Researcher: The target is a bacterial Crp/Fnr family transcriptional regulator.

Target sequence: MHFVPKQQKLAADQQRLLDLFDRLDSQQRQTLLSFAAFLSSQESVESEPEEEGIHEPKQIERPQEESVVKAIKRLSESYFMLERERLLDETSSLMMAHMMQGRDAESVIDELEALFARHYQNYLDDR

Starting minibinder: PESPEEEARREVLPLARPRLERLLDIDGDEEEEALTREVARELHAAYPRILRAAIRRERRRRRRRRR

In silico complex, binder last:
């Protein structure tokens, strides 16, 4: 007499994926697994509608307390369409103002936000 | 004409830029803080020398203009 263990129920999308996988041949299965591995290795990026040519800034809220370095990282992520090299000299100058000249972080972050917004307006004007 | 402070900031910028790039590429709060302190020390050590040189250049330019 044998007990047959109860199989765990899969989610609907998981079951659909398995059904499709069963219909693939060996080479197609390898291709699917390679693509899935590629997708799983990507950073999680929210799916936004992609418009060709014009991108809008991501909406990332400014924390109440934030370092200048973290603000530059946040603004660079929000304004991903702007070329990093164009901003590098100006962001470096503001970082130096904070680190060497004692300007408070909040004031420097305000200037960083204005800097990125100005460059975004230039990006829009250039389109 | 550019002030000595503006000249010095322009001359320090090539030192600051690669260090900012490293800070932007680092993940992790502890590593970011450690690198931030290191960068601040390096820039703070370099800037006074660069500023003094810029002040000396401006003083030499002023003396030449008066002659």

Modeller: Every structure and binding outcome here is a computed prediction, with nothing measured.

Researcher: Is mutating binder leucine 13 to tryptophan and glutamate 32 to methionine likely to harm binding?

Modeller: Yes, the predicted harm is large. Leu13 rests against target Asp89 and Ser92, while Glu32 forms salt bridges with target Lys70 and Lys73. The mutant cannot be placed reliably. Added bulk or lost charge pairing could be responsible.

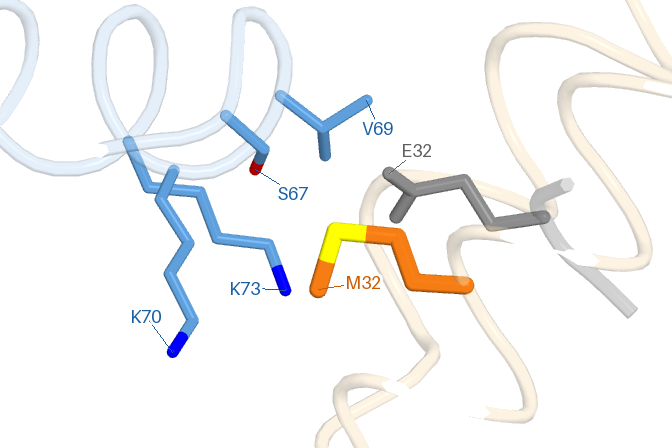
Glutamate 32 to methionine, old side chain gray and new orange, with target Ser67, Val69, Lys70 and Lys73 in blue. Dashes in these pictures mark polar contacts in a single prediction; a bond that most other predictions lack is treated as absent in the text.

Researcher: Is the mutant with aspartate 27 to glutamate and glutamate 33 to aspartate a stronger binder?

Modeller: Yes, it is predicted to be stronger and becomes the baseline. Neither position, in the loop and second helix respectively, touches the target consistently before or after. Binder Val12 gains contact with target Met100, but the contacts offer no clear explanation.

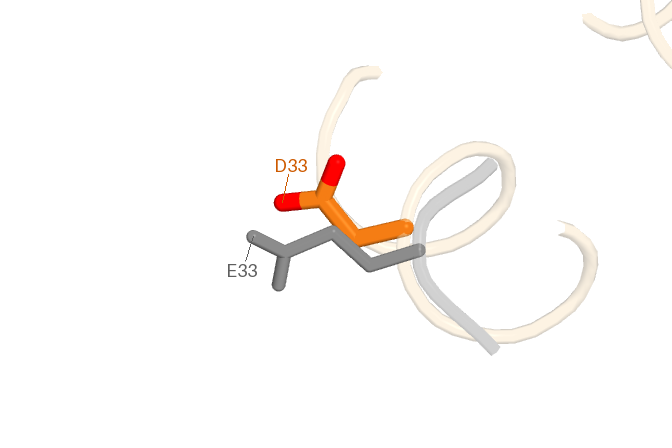
Glutamate 33 to aspartate, with no target residue near enough to show.

Researcher: Do leucine 24 to isoleucine, glutamate 32 to aspartate and leucine 43 to phenylalanine make a better or worse binder?

Modeller: A far worse one, by prediction, with no dependable binding arrangement. In the baseline, Leu24 nestles against target Ile72, Lys73 and Arg84, and Leu43 against target Met100. Reshaping them may spoil that fit, and the shorter Asp32 may reach the target lysines poorly.

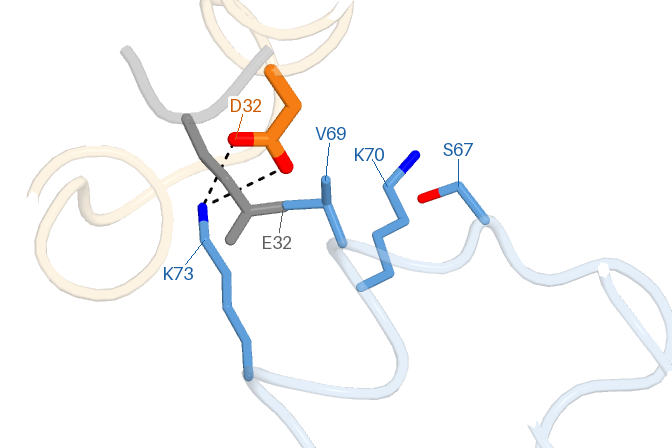
Glutamate 32 to aspartate, with target Ser67, Val69, Lys70 and Lys73.

Researcher: Do leucine 24 to phenylalanine, aspartate 25 to lysine and glutamate 32 to aspartate weaken binding?

Modeller: Yes, predicted binding is much weaker, and the placement becomes uncertain. Binder Asp25 pairs with target Arg84, so lysine could turn attraction into repulsion. The bulkier Phe24 and shorter Asp32 are also suspects.

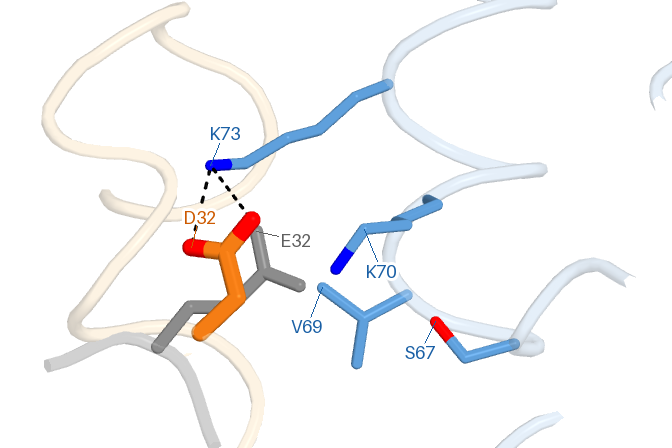
Glutamate 32 to aspartate, beside target Val69, Lys70 and Lys73.

Researcher: Are leucine 20 to methionine and isoleucine 26 to alanine likely to be harmful?

Modeller: Yes, they are predicted to hurt. Leu20, in the first helix, sits among target Ile72, Leu88, Thr91, Ser92 and Met95. Methionine keeps all but Thr91, perhaps fitting less snugly. Ala26 retains the loop's backbone hydrogen bond to target Lys73, though it may still contribute to the loss.

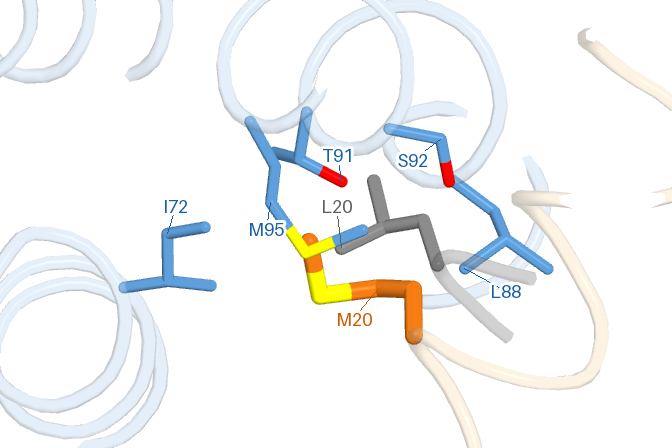
Leucine 20 to methionine, among target Ile72, Leu88, Thr91, Ser92 and Met95.

Researcher: Is the mutant with arginine 17 to tryptophan and threonine 36 to histidine stronger?

Modeller: No, it is modelled as far weaker, without a convincing complex. Arg17 lies against target Leu88 and forms a salt bridge with target Asp89, which tryptophan cannot supply. Thr36 only grazes target Val69 and Met99, but histidine might crowd them.

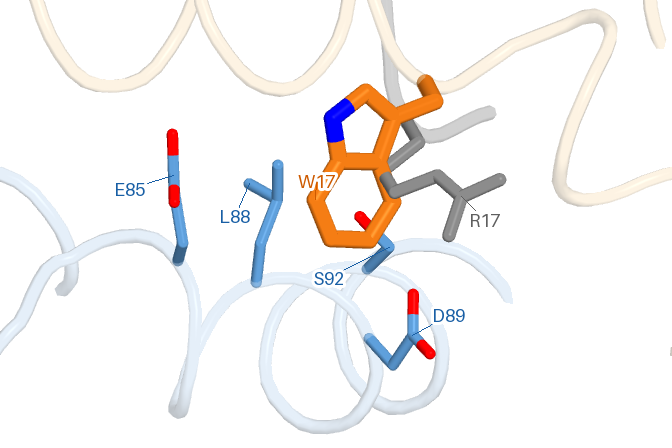
Arginine 17 to tryptophan, overlaid on the baseline pose, with target Glu85, Leu88, Asp89 and Ser92.

Researcher: Is the binder better or worse with aspartate 25 to leucine and leucine 43 to glutamate?

Modeller: Much worse in the prediction, which finds no reliable docking. Leucine cannot keep Asp25's salt bridge to target Arg84, and glutamate puts a charge where Leu43 meets the target's nonpolar Met100. Either could be costly.

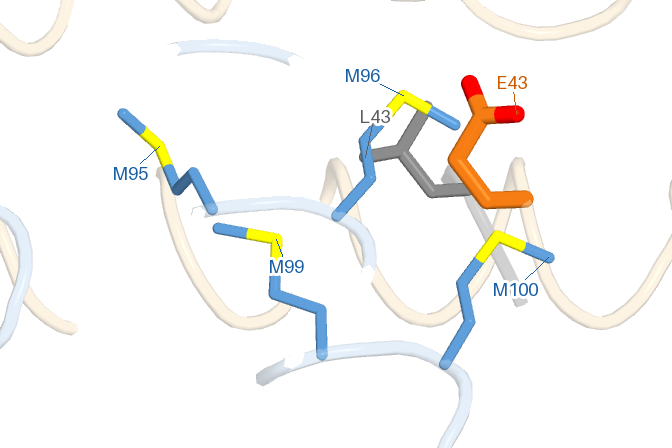
Leucine 43 to glutamate, with target Met95, Met96, Met99 and Met100.

Researcher: Do leucine 20 to methionine and leucine 24 to glutamate make a weaker binder?

Modeller: Yes, a far weaker one is predicted, and its position is unclear. Both leucines touch target Ile72. Methionine 20 also appears in the earlier, milder loss, which suggests that charge at 24 adds damage, although the mutants differ at 26 too.

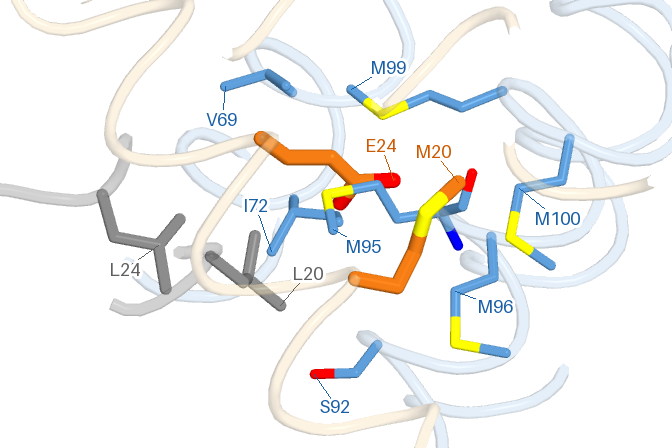
Leucine 20 to methionine and leucine 24 to glutamate, overlaid on the baseline pose, with target residues including Val69, Ile72, Ser92 and Met95.

Researcher: Are arginine 9 to glutamate, leucine 20 to phenylalanine and isoleucine 26 to valine likely to harm binding?

Modeller: Yes, harm is expected. Phe20 leaves target Ile72, Leu88 and Thr91 and reaches Met96 and Met99, suggesting the ring does not fit leucine's site. Position 9 trades packing for a hydrogen bond with target Gln101, and Val26 keeps its backbone bond. Among other shifts, binder Leu23 loses its backbone bond to target Lys73.

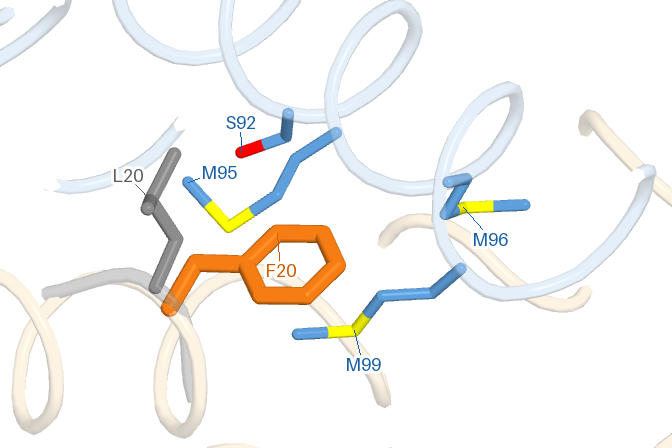
Leucine 20 to phenylalanine, the old binder overlaid on the new pose, with target Ser92, Met95, Met96 and Met99.

Researcher: Is the mutant with leucine 13 to histidine and glutamate 32 to leucine stronger?

Modeller: Yes, it is computed to be stronger, and both mutations join the baseline. His13 keeps leucine's contacts, reaches target Ser93 and Met96, and hydrogen-bonds to target Ser92 and the Asp89 backbone. A polar ring plausibly suits this serine patch. Leu32 gives up the salt bridges but lies against target Lys70 and Lys73, whose long side chains offer nonpolar surface. Those bridges are thus dispensable, at least alongside His13.

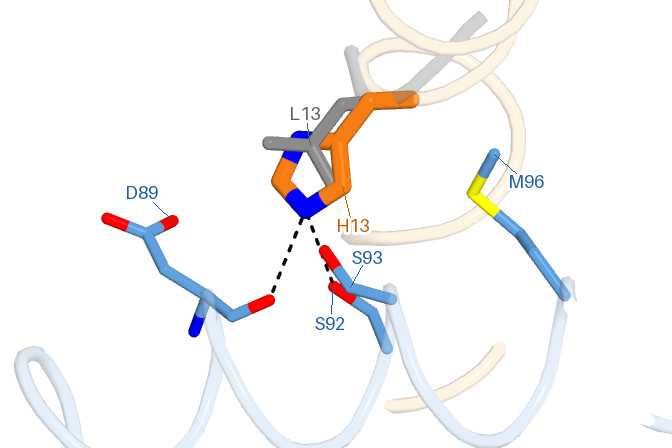
Leucine 13 to histidine, with target Asp89, Ser92, Ser93 and Met96.

Researcher: Do aspartate 33 to serine and threonine 36 to phenylalanine give a better or worse binder?

Modeller: A much worse one is predicted, with no trustworthy placement. In this baseline Asp33 forms a salt bridge with target Lys70, which serine cannot replace. Thr36 just brushes target Val69 and Met99, and there may be no room for a ring, as the histidine mutant also hints.

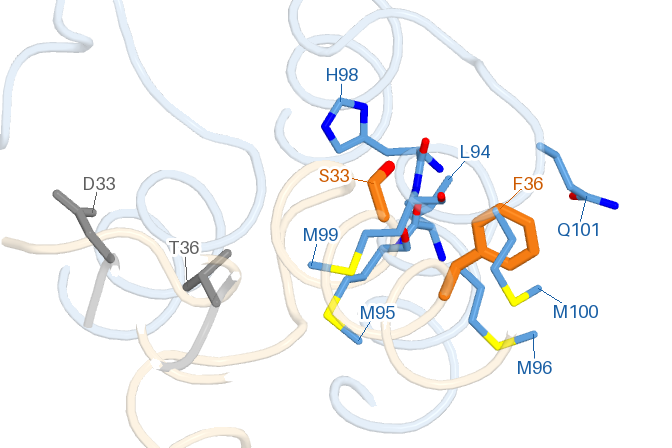
Threonine 36 to phenylalanine and aspartate 33 to serine, overlaid on the baseline pose, with target residues including Met95, His98 and Met99.

Researcher: Do alanine 16 to tryptophan and glutamate 21 to arginine weaken binding?

Modeller: Yes, modelled binding falls sharply, and no clear complex emerges. Little Ala16 sits against target Met96, so tryptophan could wedge the helices apart. Arginine should ease the repulsion between Glu21 and target Glu85, making tryptophan the likelier cause, though unproven.

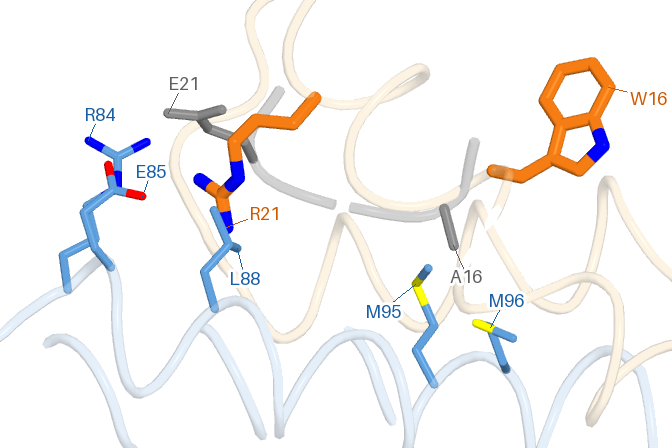
Alanine 16 to tryptophan and glutamate 21 to arginine, overlaid on the baseline pose, with target Arg84, Glu85, Leu88, Met95 and Met96.

Researcher: Are proline 18 to phenylalanine, glutamate 21 to glutamine and arginine 22 to glutamine likely to be harmful?

Modeller: No, they are predicted to help, and all carry forward. Gln21 still touches target Leu88 but no longer holds a negative charge near target Glu85. Positions 18 and 22 make no consistent contact either way, though removing proline may steady the first helix. Binder Leu43 gains target Met99, while Arg17 loses packing with target Asp89 and binder Tyr47 loses a hydrogen bond to target Gln101.

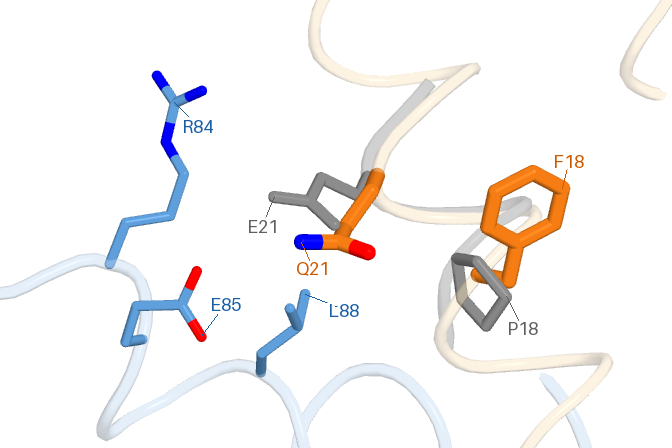
Glutamate 21 to glutamine and proline 18 to phenylalanine, with target Arg84, Glu85 and Leu88.

Researcher: Is the mutant with histidine 13 to glutamine and leucine 20 to isoleucine stronger?

Modeller: No, it is expected to be far weaker. Gln13 preserves the hydrogen bonds but loses the ring's packing against target Asp89, Ser93 and Met96. Ile20 loses target Ile72, and binder Asp33 loses its salt bridge. Hydrogen bonds alone appear insufficient without close packing.

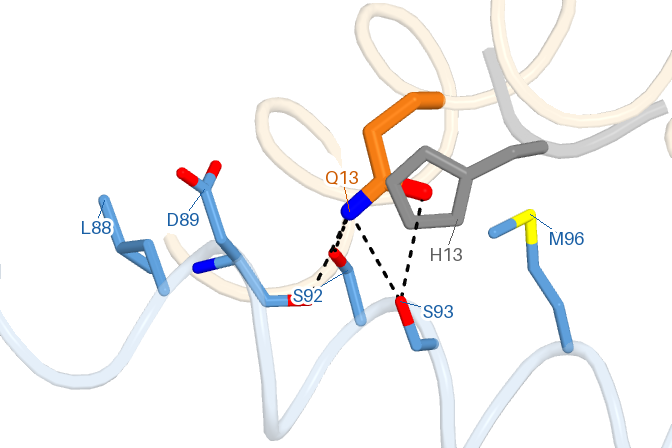
Histidine 13 to glutamine, with target Leu88, Asp89, Ser92, Ser93 and Met96.

Researcher: Is binding better or worse with leucine 20 to isoleucine, leucine 23 to methionine and isoleucine 26 to arginine?

Modeller: Far worse, as modelled. Ile20 retains only target Ser92 and Met95. Leu23 rests on target Val69, whereas methionine merely skims that area. Arg26 keeps the backbone bond, but binder His13 loses its bond to target Ser92. Isoleucine's branching near the backbone may be a poor fit at 20.

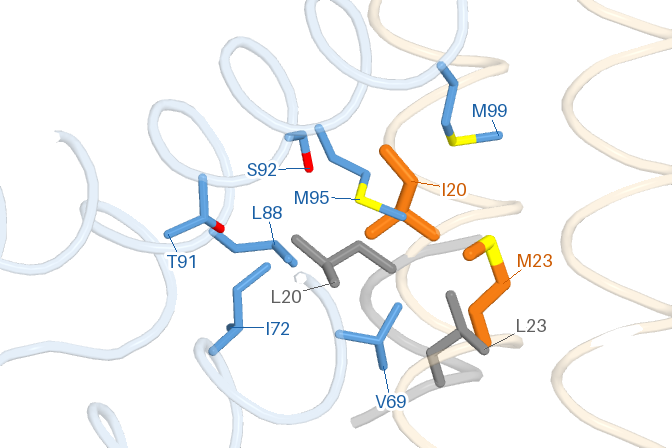
Leucine 20 to isoleucine and leucine 23 to methionine, with target residues including Val69, Ile72, Leu88 and Met95.

Researcher: Do proline 1 to serine and histidine 44 to asparagine weaken binding?

Modeller: No, predicted binding strengthens, and both are kept. His44, in the second helix, hardly reaches target Met99 and Met100. Asparagine hydrogen-bonds to the backbone of the former and settles against the latter. That plausibly explains the gain, since position 1 has no steady contact, although the mutations are not separated.

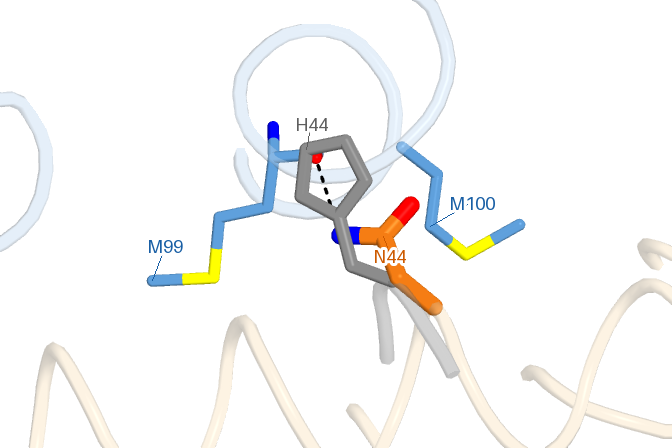
Histidine 44 to asparagine, with target Met99 and Met100.

Researcher: Which design is best overall?

Modeller: This last mutant, which has a confidently modelled interface and is predicted to bind far better than the start.

Its sequence: SESPEEEARREVHPLARFRLQQLLDIEGDEELDALTREVARELNAAYPRILRAAIRRERRRRRRRRR

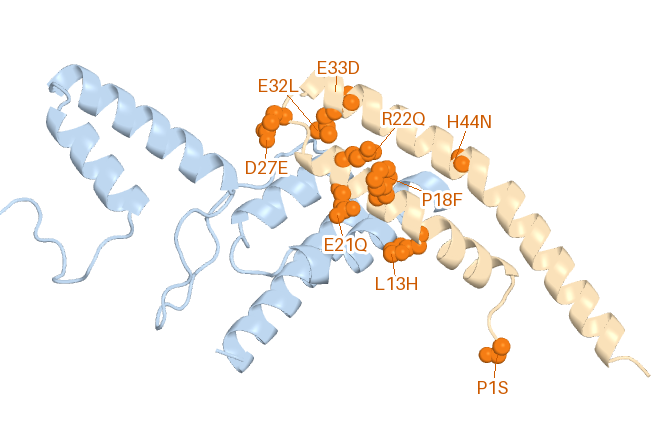
The final complex, target pale blue and binder pale orange, with side chains that differ from the start as orange spheres.

Researcher: What does this target want from a binder?

Modeller: The predictions favor closely fitted nonpolar side chains with a few hydrogen bonds, though each preference is inferred from combined mutations. On the binder's first helix, that means histidine at 13 for target Ser92 and Ser93, small alanine at 16 against target Met96, arginine at 17 for target Glu85 and Asp89, and neutral glutamine at 21. Leucines at 20, 23 and 24 cover target Val69, Ile72, Leu88 and Met95, while the backbone around the loop holds target Lys73.

On the second helix, they favor leucine at 32 along the target lysines, with Val39, Ala40, Leu43 and Tyr47 covering target Met99 and Met100, and asparagine at 44 bonding to the target backbone. They disfavor rings at 16 or 36, negative charge at 24 or 43, loss of the aspartate at 25, and replacing Leu20, even with something as similar as isoleucine.